# Fitting a helical minibinder to a phage protein

The target was a phage protein. Its binding site ran from the amino terminus across strands and loops to a helical patch, mixing nonpolar side chains with acidic ones and exposed backbone.

Target sequence: MINFDVQKELGYYSDEEAAGPIEMHHIVYRSHGGVDHFYSKIALPAGFHKGNRGPHLNKKTDKALKEAMQKELFAAFQEFATYDINAILTILQPENKRSREKICRQMEKTKNIAGEYKAEDIVRTLMGGRLH

The binder was a 75-residue minibinder that met this site with two helices.

Starting sequence: QENDVLEFLEAFYEIQKKYKKLIRELFKRAKKQGGSKNEAFAEIEELQAEYDREWDRLLNLAKLREERRRRRRRQ

Computed backbone of the complex, before any changes:
Amino acid sequence: MINFDVQKELGYYSDEEAAGPIEMHHIVYRSHGGVDHFYSKIALPAGFHKGNRGPHLNKKTDKALKEAMQKELFAAFQEFATYDINAILTILQPENKRSREKICRQMEKTKNIAGEYKAEDIVRTLMGGRLH
Amino acid sequence: QENDVLEFLEAFYEIQKKYKKLIRELFKRAKKQGGSKNEAFAEIEELQAEYDREWDRLLNLAKLREERRRRRRRQ
């Protein structure tokens, strides 16, 4: 429901906002630790994506997208208290080998004694090191 | 501007929603049966392939829509 929740808050797109091709917006920027996986991107029309209400120019929109992603990640990791790395990668479906390796590197420092990862630590890591 | 932008956005969302739900249900089943998280994964390869095909089909349709829109503007 990430698109519907954000769209309800923002209302309908204007003609200028609906213009142009559909683009994939990285919700957590790669420079902030973002990785390409199943939850990392949202489809936006180019006019909105780059426009005044879009996530690059509007802090409220950016925050709303991050909060929605975080909510979806907590839902994805709700069945167990801890997960091993293979379960994390299965839930996330990283797009390529580089993204898979980056997730493994980012998770490593949060590993518990049993070699598993707490759900909150997983989500915090995927959100760029902090919860939103 | 046509409402087809919203139709494509909704279609991308519904494909994502579908496959996210299927993966979560596999983990629910593994938990309920007392099994390893890894044993639920036998079905994942087929689900991933289906997701990739549906996603690529929508991406191609969106690209074709944009090409038709650009041609109309050049007239």

All structures and binding outcomes here were computed predictions, and none was measured experimentally. Each candidate was made from, and compared with, the working design, meaning the best one so far.

## 1. K37L

Here K37L lowered predicted binding. Binder Lys37, on the second helix, had rested against target Phe80 and hydrogen-bonded to the Thr82 backbone. Leucine, shorter and lacking an amino group, reached only target Ala87, suggesting that lysine's length and polar tip were useful.

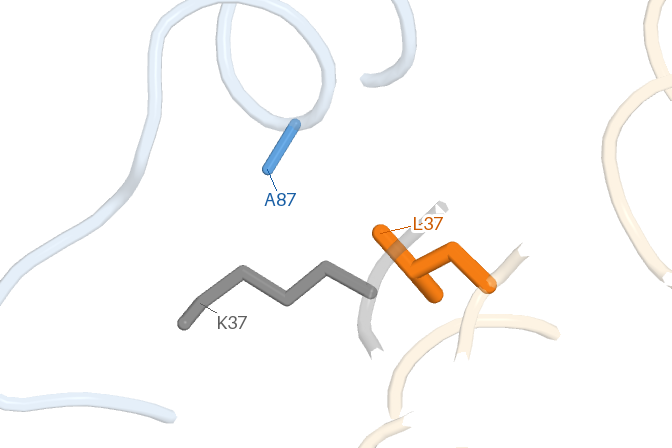
K37L beside target Ala87 (blue), with the old side chain gray, the new one orange and the old binder laid onto the new pose. Dashes in these pictures mark polar contacts in a single prediction; the description keeps to bonds found in a majority of the models.

## 2. L9H and K17R

With L9H and K17R, the binder was expected to bind less tightly. Binder Leu9 had nestled among target Tyr13, Ala43, Leu44 and Pro45, whereas binder Lys17 had no consistent partner. Polar histidine may have suited that nonpolar patch poorly, but the candidate could not be placed reliably.

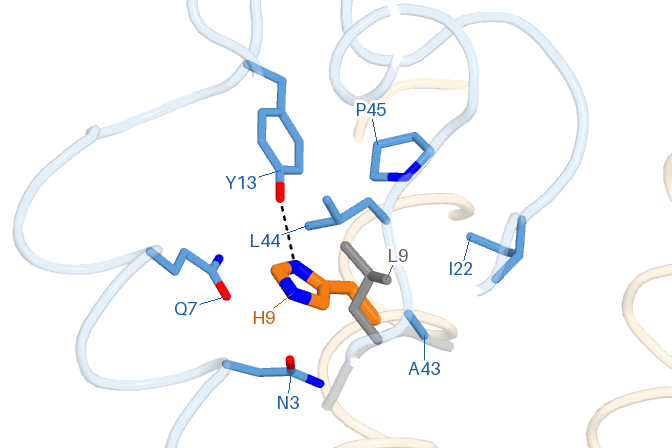
L9H among target Tyr13, Ile22, Ala43, Leu44 and Pro45.

## 3. Y19R

Adding Y19R was predicted to make binding much weaker. Binder Tyr19 had lain against target Phe38, and arginine replaced its aromatic ring with a flexible, charged chain. The modelled complex was too uncertain to show why this mattered so much.

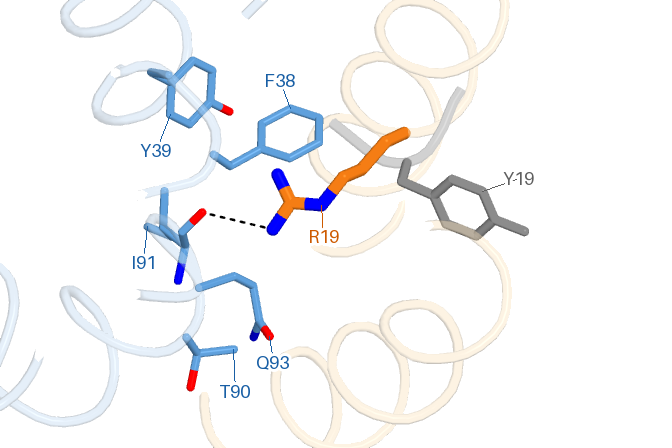
Y19R with target Phe38, Tyr39, Thr90, Ile91 and Gln93.

## 4. Q16F and K37L

The Q16F and K37L candidate was predicted to bind far less avidly than the working design. Binder Gln16 had only grazed target Phe38 and Lys41, while binder Lys37 had engaged target Phe80 and Thr82. K37L alone had cost less, so phenylalanine probably added harm, though no dependable structure showed how.

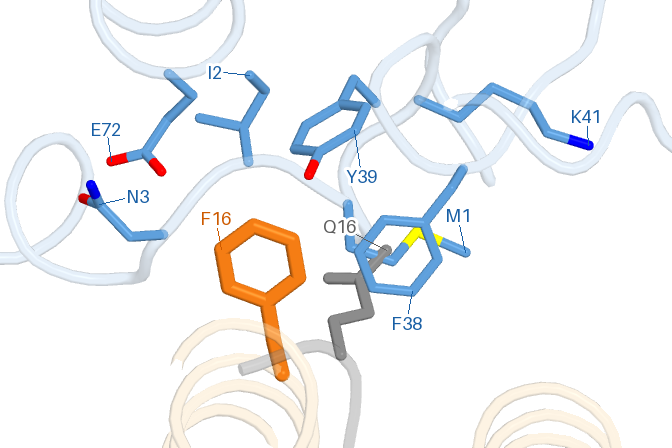
Q16F near target Met1, Phe38, Tyr39 and Lys41.

## 5. Y19R and F41V

Here Y19R and F41V raised predicted binding, and both entered the working design. Binder Arg19 lay against target Phe38, as tyrosine had. Binder Val41 kept phenylalanine's contacts with target Ala87 and Thr90 but not Asn86.

Since Y19R alone had fared badly, F41V evidently changed how arginine was tolerated, perhaps because a smaller side chain let the helices settle differently. F41V was never tried alone.

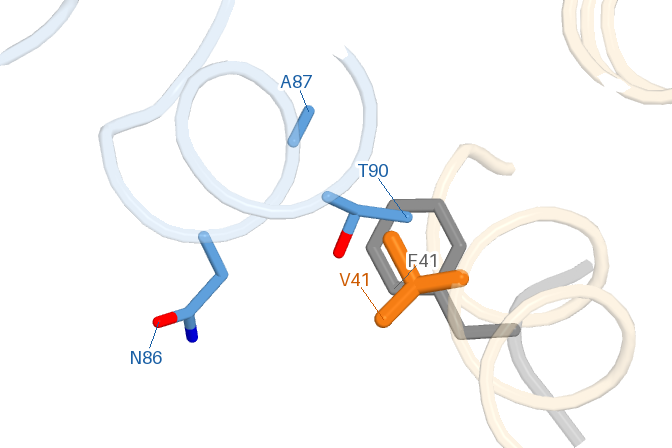
F41V beside target Asn86, Ala87 and Thr90.

## 6. K37L

With K37L, the updated binder was expected to bind less tightly. Its Lys37 had touched target Phe80, Tyr83 and Ala87, and leucine retained only Ala87. No backbone hydrogen bond was at stake this time, so lost reach toward the aromatic loop seemed the common explanation.

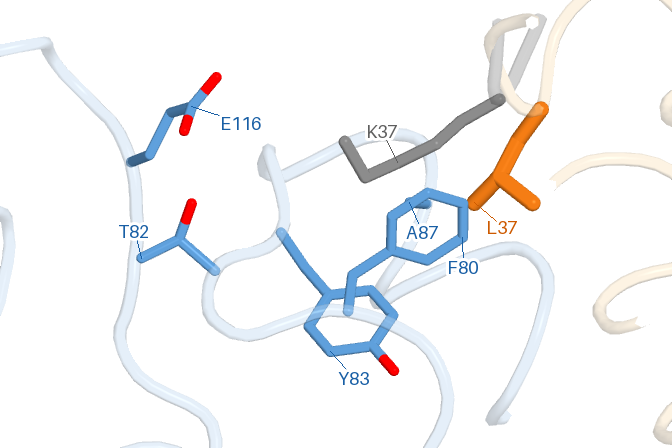
K37L with target Phe80, Thr82, Tyr83 and Ala87.

## 7. V5T

Adding V5T was predicted to make binding tighter, and the mutation was kept. Binder Val5 had contacted target Tyr13, Ala18 and Pro45, whereas threonine merely brushed Ala18, Ile22 and Pro45. A hydroxyl in place of a methyl might suit a partly exposed position, but the contacts did not explain the gain.

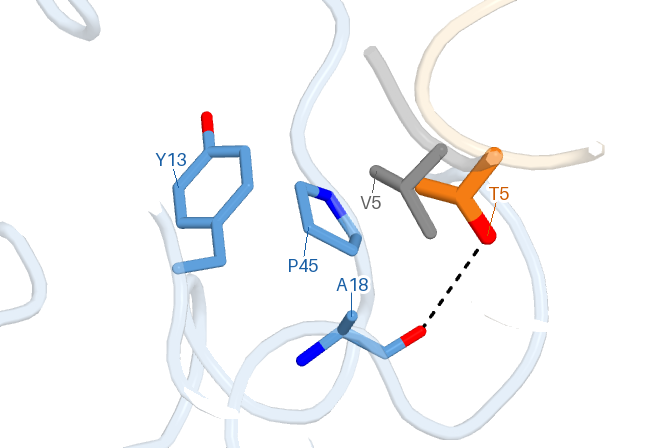
V5T near target Tyr13, Ala18 and Pro45.

## 8. L9H and F12Y

The L9H and F12Y candidate was expected to bind less avidly than the working design. Binder Leu9 and Phe12 had covered target Ala43 and Met24, respectively. The binder shifted, bringing its His9 to target Ile22 and its Tyr12 into faint contact with target Glu95. Added polarity plausibly disfavored the original seat on the nonpolar strands.

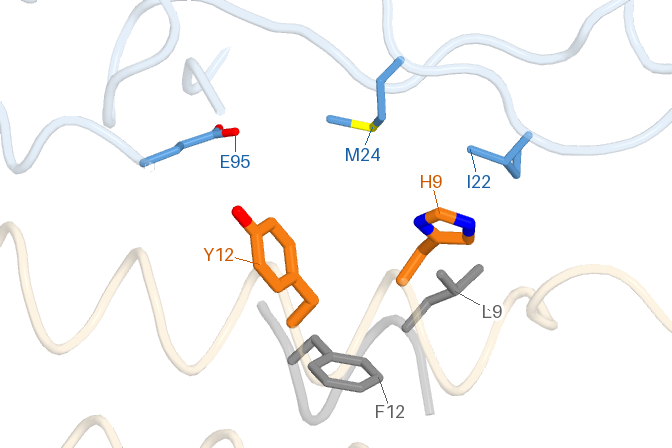
L9H and F12Y with target Ile22, Met24 and Glu95, the old binder laid onto the new pose.

## 9. Q16F and F27L

Here Q16F and F27L lowered predicted binding. Binder Phe16 spread across target Met1, Ile2, Asn3, Phe38, Tyr39 and Glu72, but could not make glutamine's hydrogen bond to the Met1 backbone. Binder Leu27 kept target Glu79, Phe80 and Ile91 while losing Tyr83. Either loss could have outweighed the added packing.

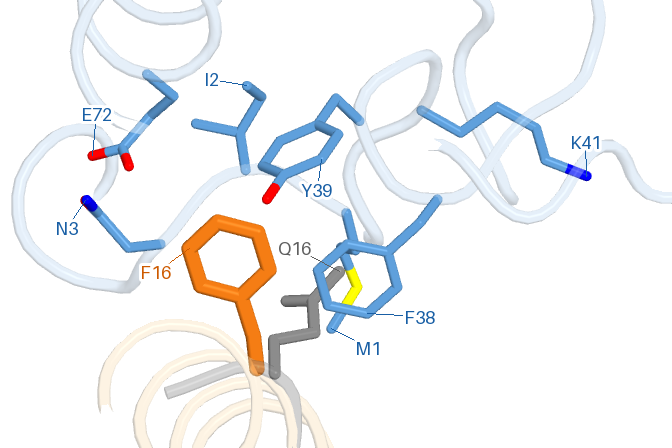
Q16F among target Met1, Ile2, Asn3, Phe38, Tyr39 and Glu72.

## 10. R24I and E45A

With R24I and E45A, the binder was expected to bind about as tightly, and neither was kept. Binder Arg24 had skimmed target Gln78 and Glu79, while isoleucine settled on Ala75. Shortening binder Glu45 removed hydrogen bonds to target Thr90 and Gln93. The effects may have cancelled, or both may have been small.

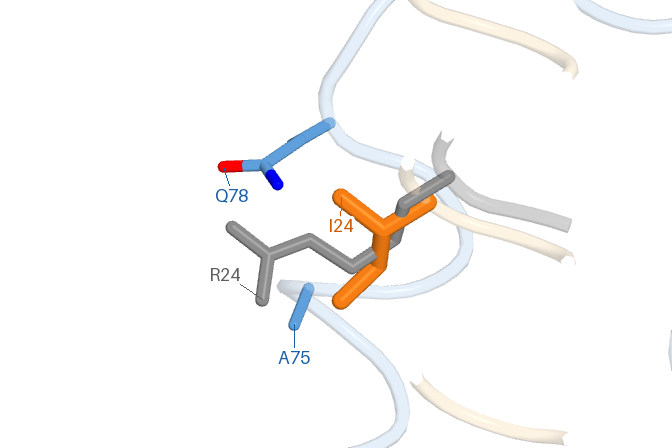
R24I beside target Ala75 and Gln78.

## 11. L9W and R24Q

Adding L9W and R24Q was predicted to make binding weaker. Binder Trp9 extended beyond leucine's partner, target Ala43, to Met1, Ile2, Ile22 and Met24, while binder position 24 stayed loosely engaged. Binder Arg19 lost hydrogen bonds to the target backbone at Thr90 and Ile91, suggesting that the bulky indole might have disturbed the fit elsewhere.

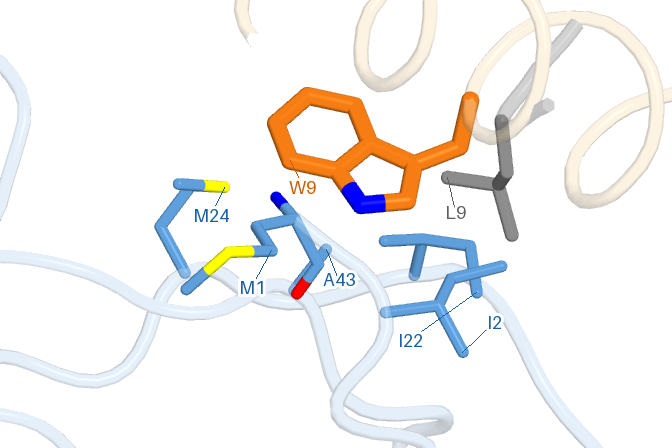
L9W with target Met1, Ile2, Ile22, Met24 and Ala43, the old binder laid onto the new pose.

## 12. K37F and Q48Y

The K37F and Q48Y candidate was predicted to bind far less avidly than the working design. Binder Phe37 still met target Phe80 and Tyr83 but lacked lysine's bond to the Thr82 backbone. Binder Tyr48 stayed against target Gln93 and bonded to the Thr90 backbone, while binder Arg19 lost its bonds to target Thr90 and Ile91. Tyrosine may have displaced arginine, though the mutations were not separated.

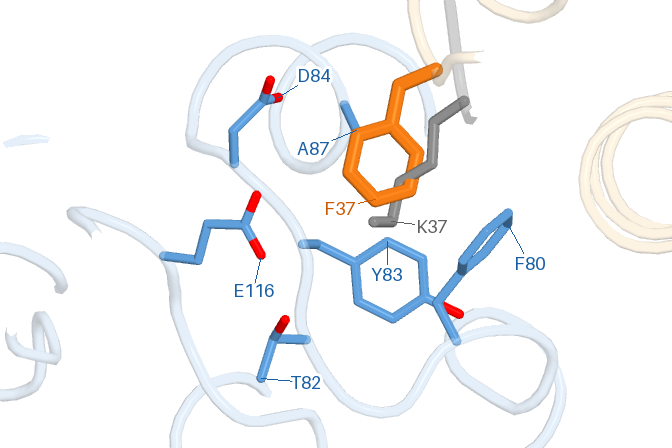
K37F among target Phe80, Thr82, Tyr83, Asp84 and Ala87.

## 13. E2I and I23V

Here E2I and I23V raised predicted binding, and both were carried forward. Binder Glu2 had sat near the like-charged target Asp15, whereas isoleucine carried no charge and leaned on target Ala18. Binder Val23 preserved the contact with target Ile91 using less bulk. Relieved repulsion, a closer fit or both could have contributed.

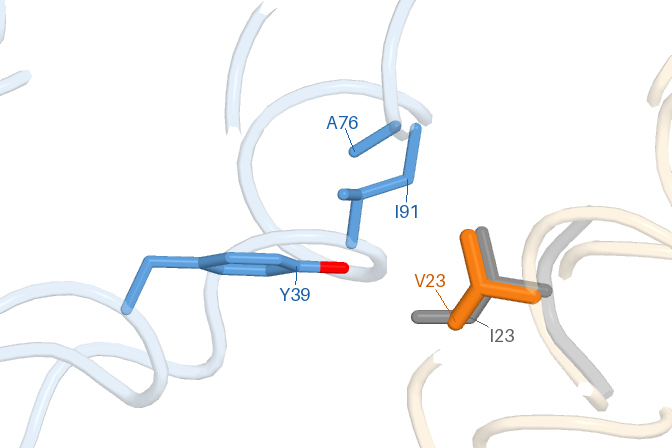
I23V with target Tyr39, Ala76 and Ile91.

## 14. K20V and R24A

With K20V and R24A, the binder was expected to bind much less tightly. Binder Lys20 had lain along target Phe38, bonded to the Met1 backbone and formed a salt bridge with Glu72. Valine scarcely reached this region, and binder Ala24 lost arginine's contact with target Ala75. Earlier candidates lacking Arg24 had suffered less, making the lysine the likelier cause.

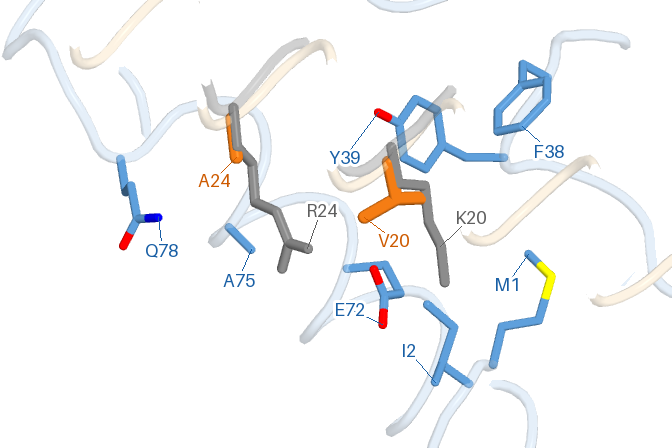
K20V and R24A near target Met1, Phe38, Glu72 and Ala75.

## 15. F12Y and Y13Q

Adding F12Y and Y13Q was predicted to make binding weaker. Binder Tyr12 gained a hydrogen bond to the target Lys41 backbone but lost phenylalanine's contact with target Ile22. Binder Gln13 retained target Asn3 and Phe4 while releasing Ile2. The new bond apparently did not repay the lost nonpolar packing.

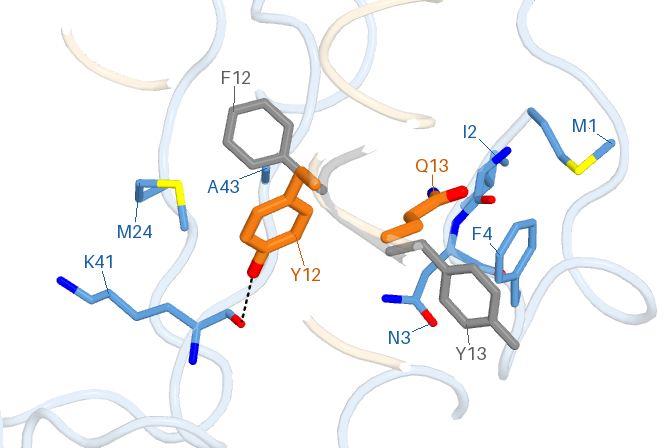
F12Y and Y13Q with target Ile2, Asn3, Phe4, Met24, Lys41 and Ala43.

## 16. F12Y

The F12Y candidate was expected to bind less avidly than the working design. Binder Tyr12 again kept target Met24 and Ala43 but lost Ile22, and binder Thr5, Leu6 and Leu9 also shed contacts. The hydroxyl alone was thus enough to hurt, probably because it was costly to accommodate on a nonpolar surface.

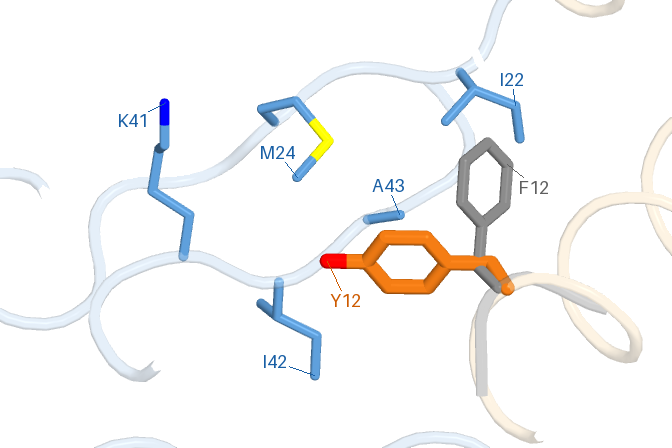
F12Y among target Ile22, Met24, Lys41, Ile42 and Ala43.

## 17. I2F and F27Y

Here I2F and F27Y sharply lowered predicted binding. Binder Ile2 had touched target Ala18, and binder Phe27 had filled a pocket lined by target Glu79, Phe80, Tyr83, Ala87 and Ile91. A hydroxyl might have crowded that pocket, but no reliable arrangement emerged, and I2F could have shared the blame.

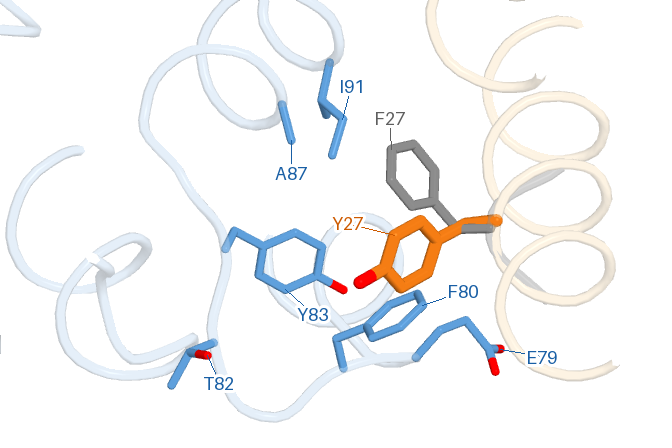
F27Y with target Glu79, Phe80, Tyr83, Ala87 and Ile91, the candidate laid onto the earlier design's pose.

## 18. R19H and F27D

With R19H and F27D, the binder was expected to bind far less tightly. It adopted a different orientation, in which neither new residue had a lasting partner. Histidine probably lacked arginine's reach to the target backbone at Thr90 and Ile91, and charged aspartate was an unlikely occupant of phenylalanine's largely nonpolar pocket.

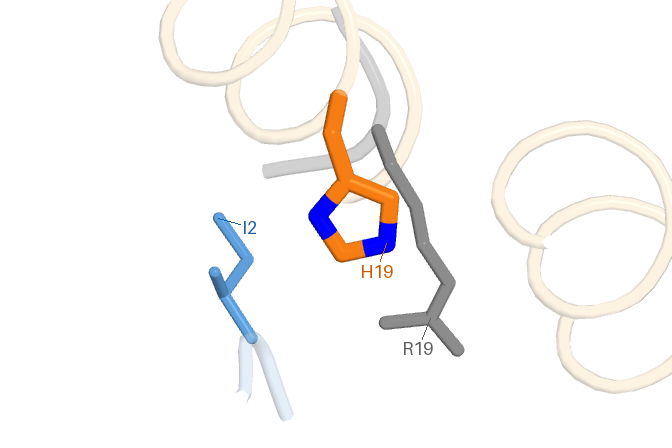
R19H with target Ile2, the old binder laid onto the new pose.

## 19. I2G

Adding I2G was predicted to leave binding about the same, so isoleucine stayed. Glycine gave up the contact with target Ala18 at no evident cost. This suggested that any benefit from E2I had come more from removing a negative charge than from adding packing.

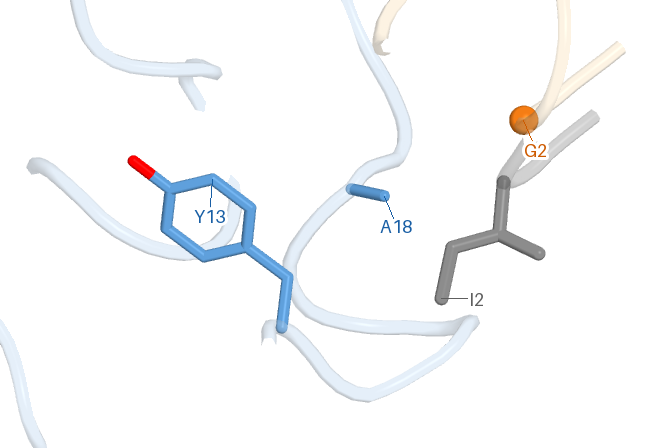
I2G near target Tyr13 and Ala18.

## The final design and what the target favored

The best design was candidate 13, carrying E2I, V5T, Y19R, I23V and F41V. It was predicted to bind far better than the starting design, with a confidently modelled interface.

Final sequence: QINDTLEFLEAFYEIQKKRKKLVRELFKRAKKQGGSKNEAVAEIEELQAEYDREWDRLLNLAKLREERRRRRRRQ

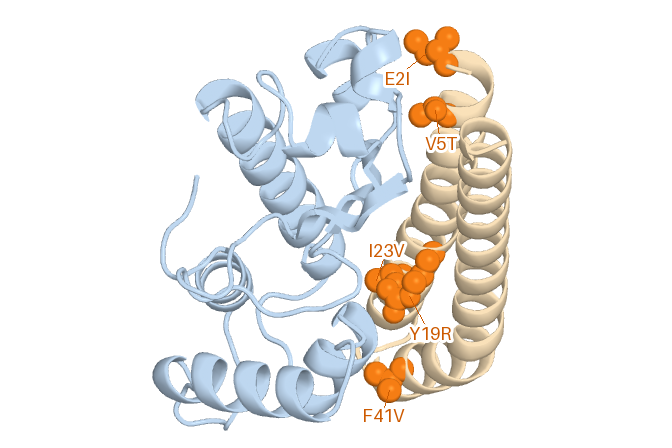
The final complex, with the target pale blue, the binder pale orange and side chains changed from the start as orange spheres.

The predictions favored nonpolar anchors along the binder's first helix: Leu9 and Phe12 over target Ile22, Met24 and Ala43, and binder Phe27 in the pocket around target Phe80 and Ile91. They also favored long polar side chains able to reach the target's backbone. Binder Gln16 and Lys20 bonded to target Met1, with the lysine also pairing with target Glu72, and binder Lys37 reached the loop around target Thr82. Binder Arg19 bonded to target Thr90 and Ile91, but was favored only alongside the smaller valine at binder position 41. The preferred design also had an uncharged residue at position 2, threonine at 5 and a compact valine at 23.

The predictions argued against added polarity at the nonpolar anchors, most clearly binder Phe12, and against trading binder Lys37 or Lys20 for hydrophobic residues. Candidates with bulky new aromatics at binder positions 9, 16, 37 or 48 also fared worse, even where contacts spread. Much of this evidence came from paired mutations, but overall it favored snug packing that left the hydrogen bonds to the target's backbone intact.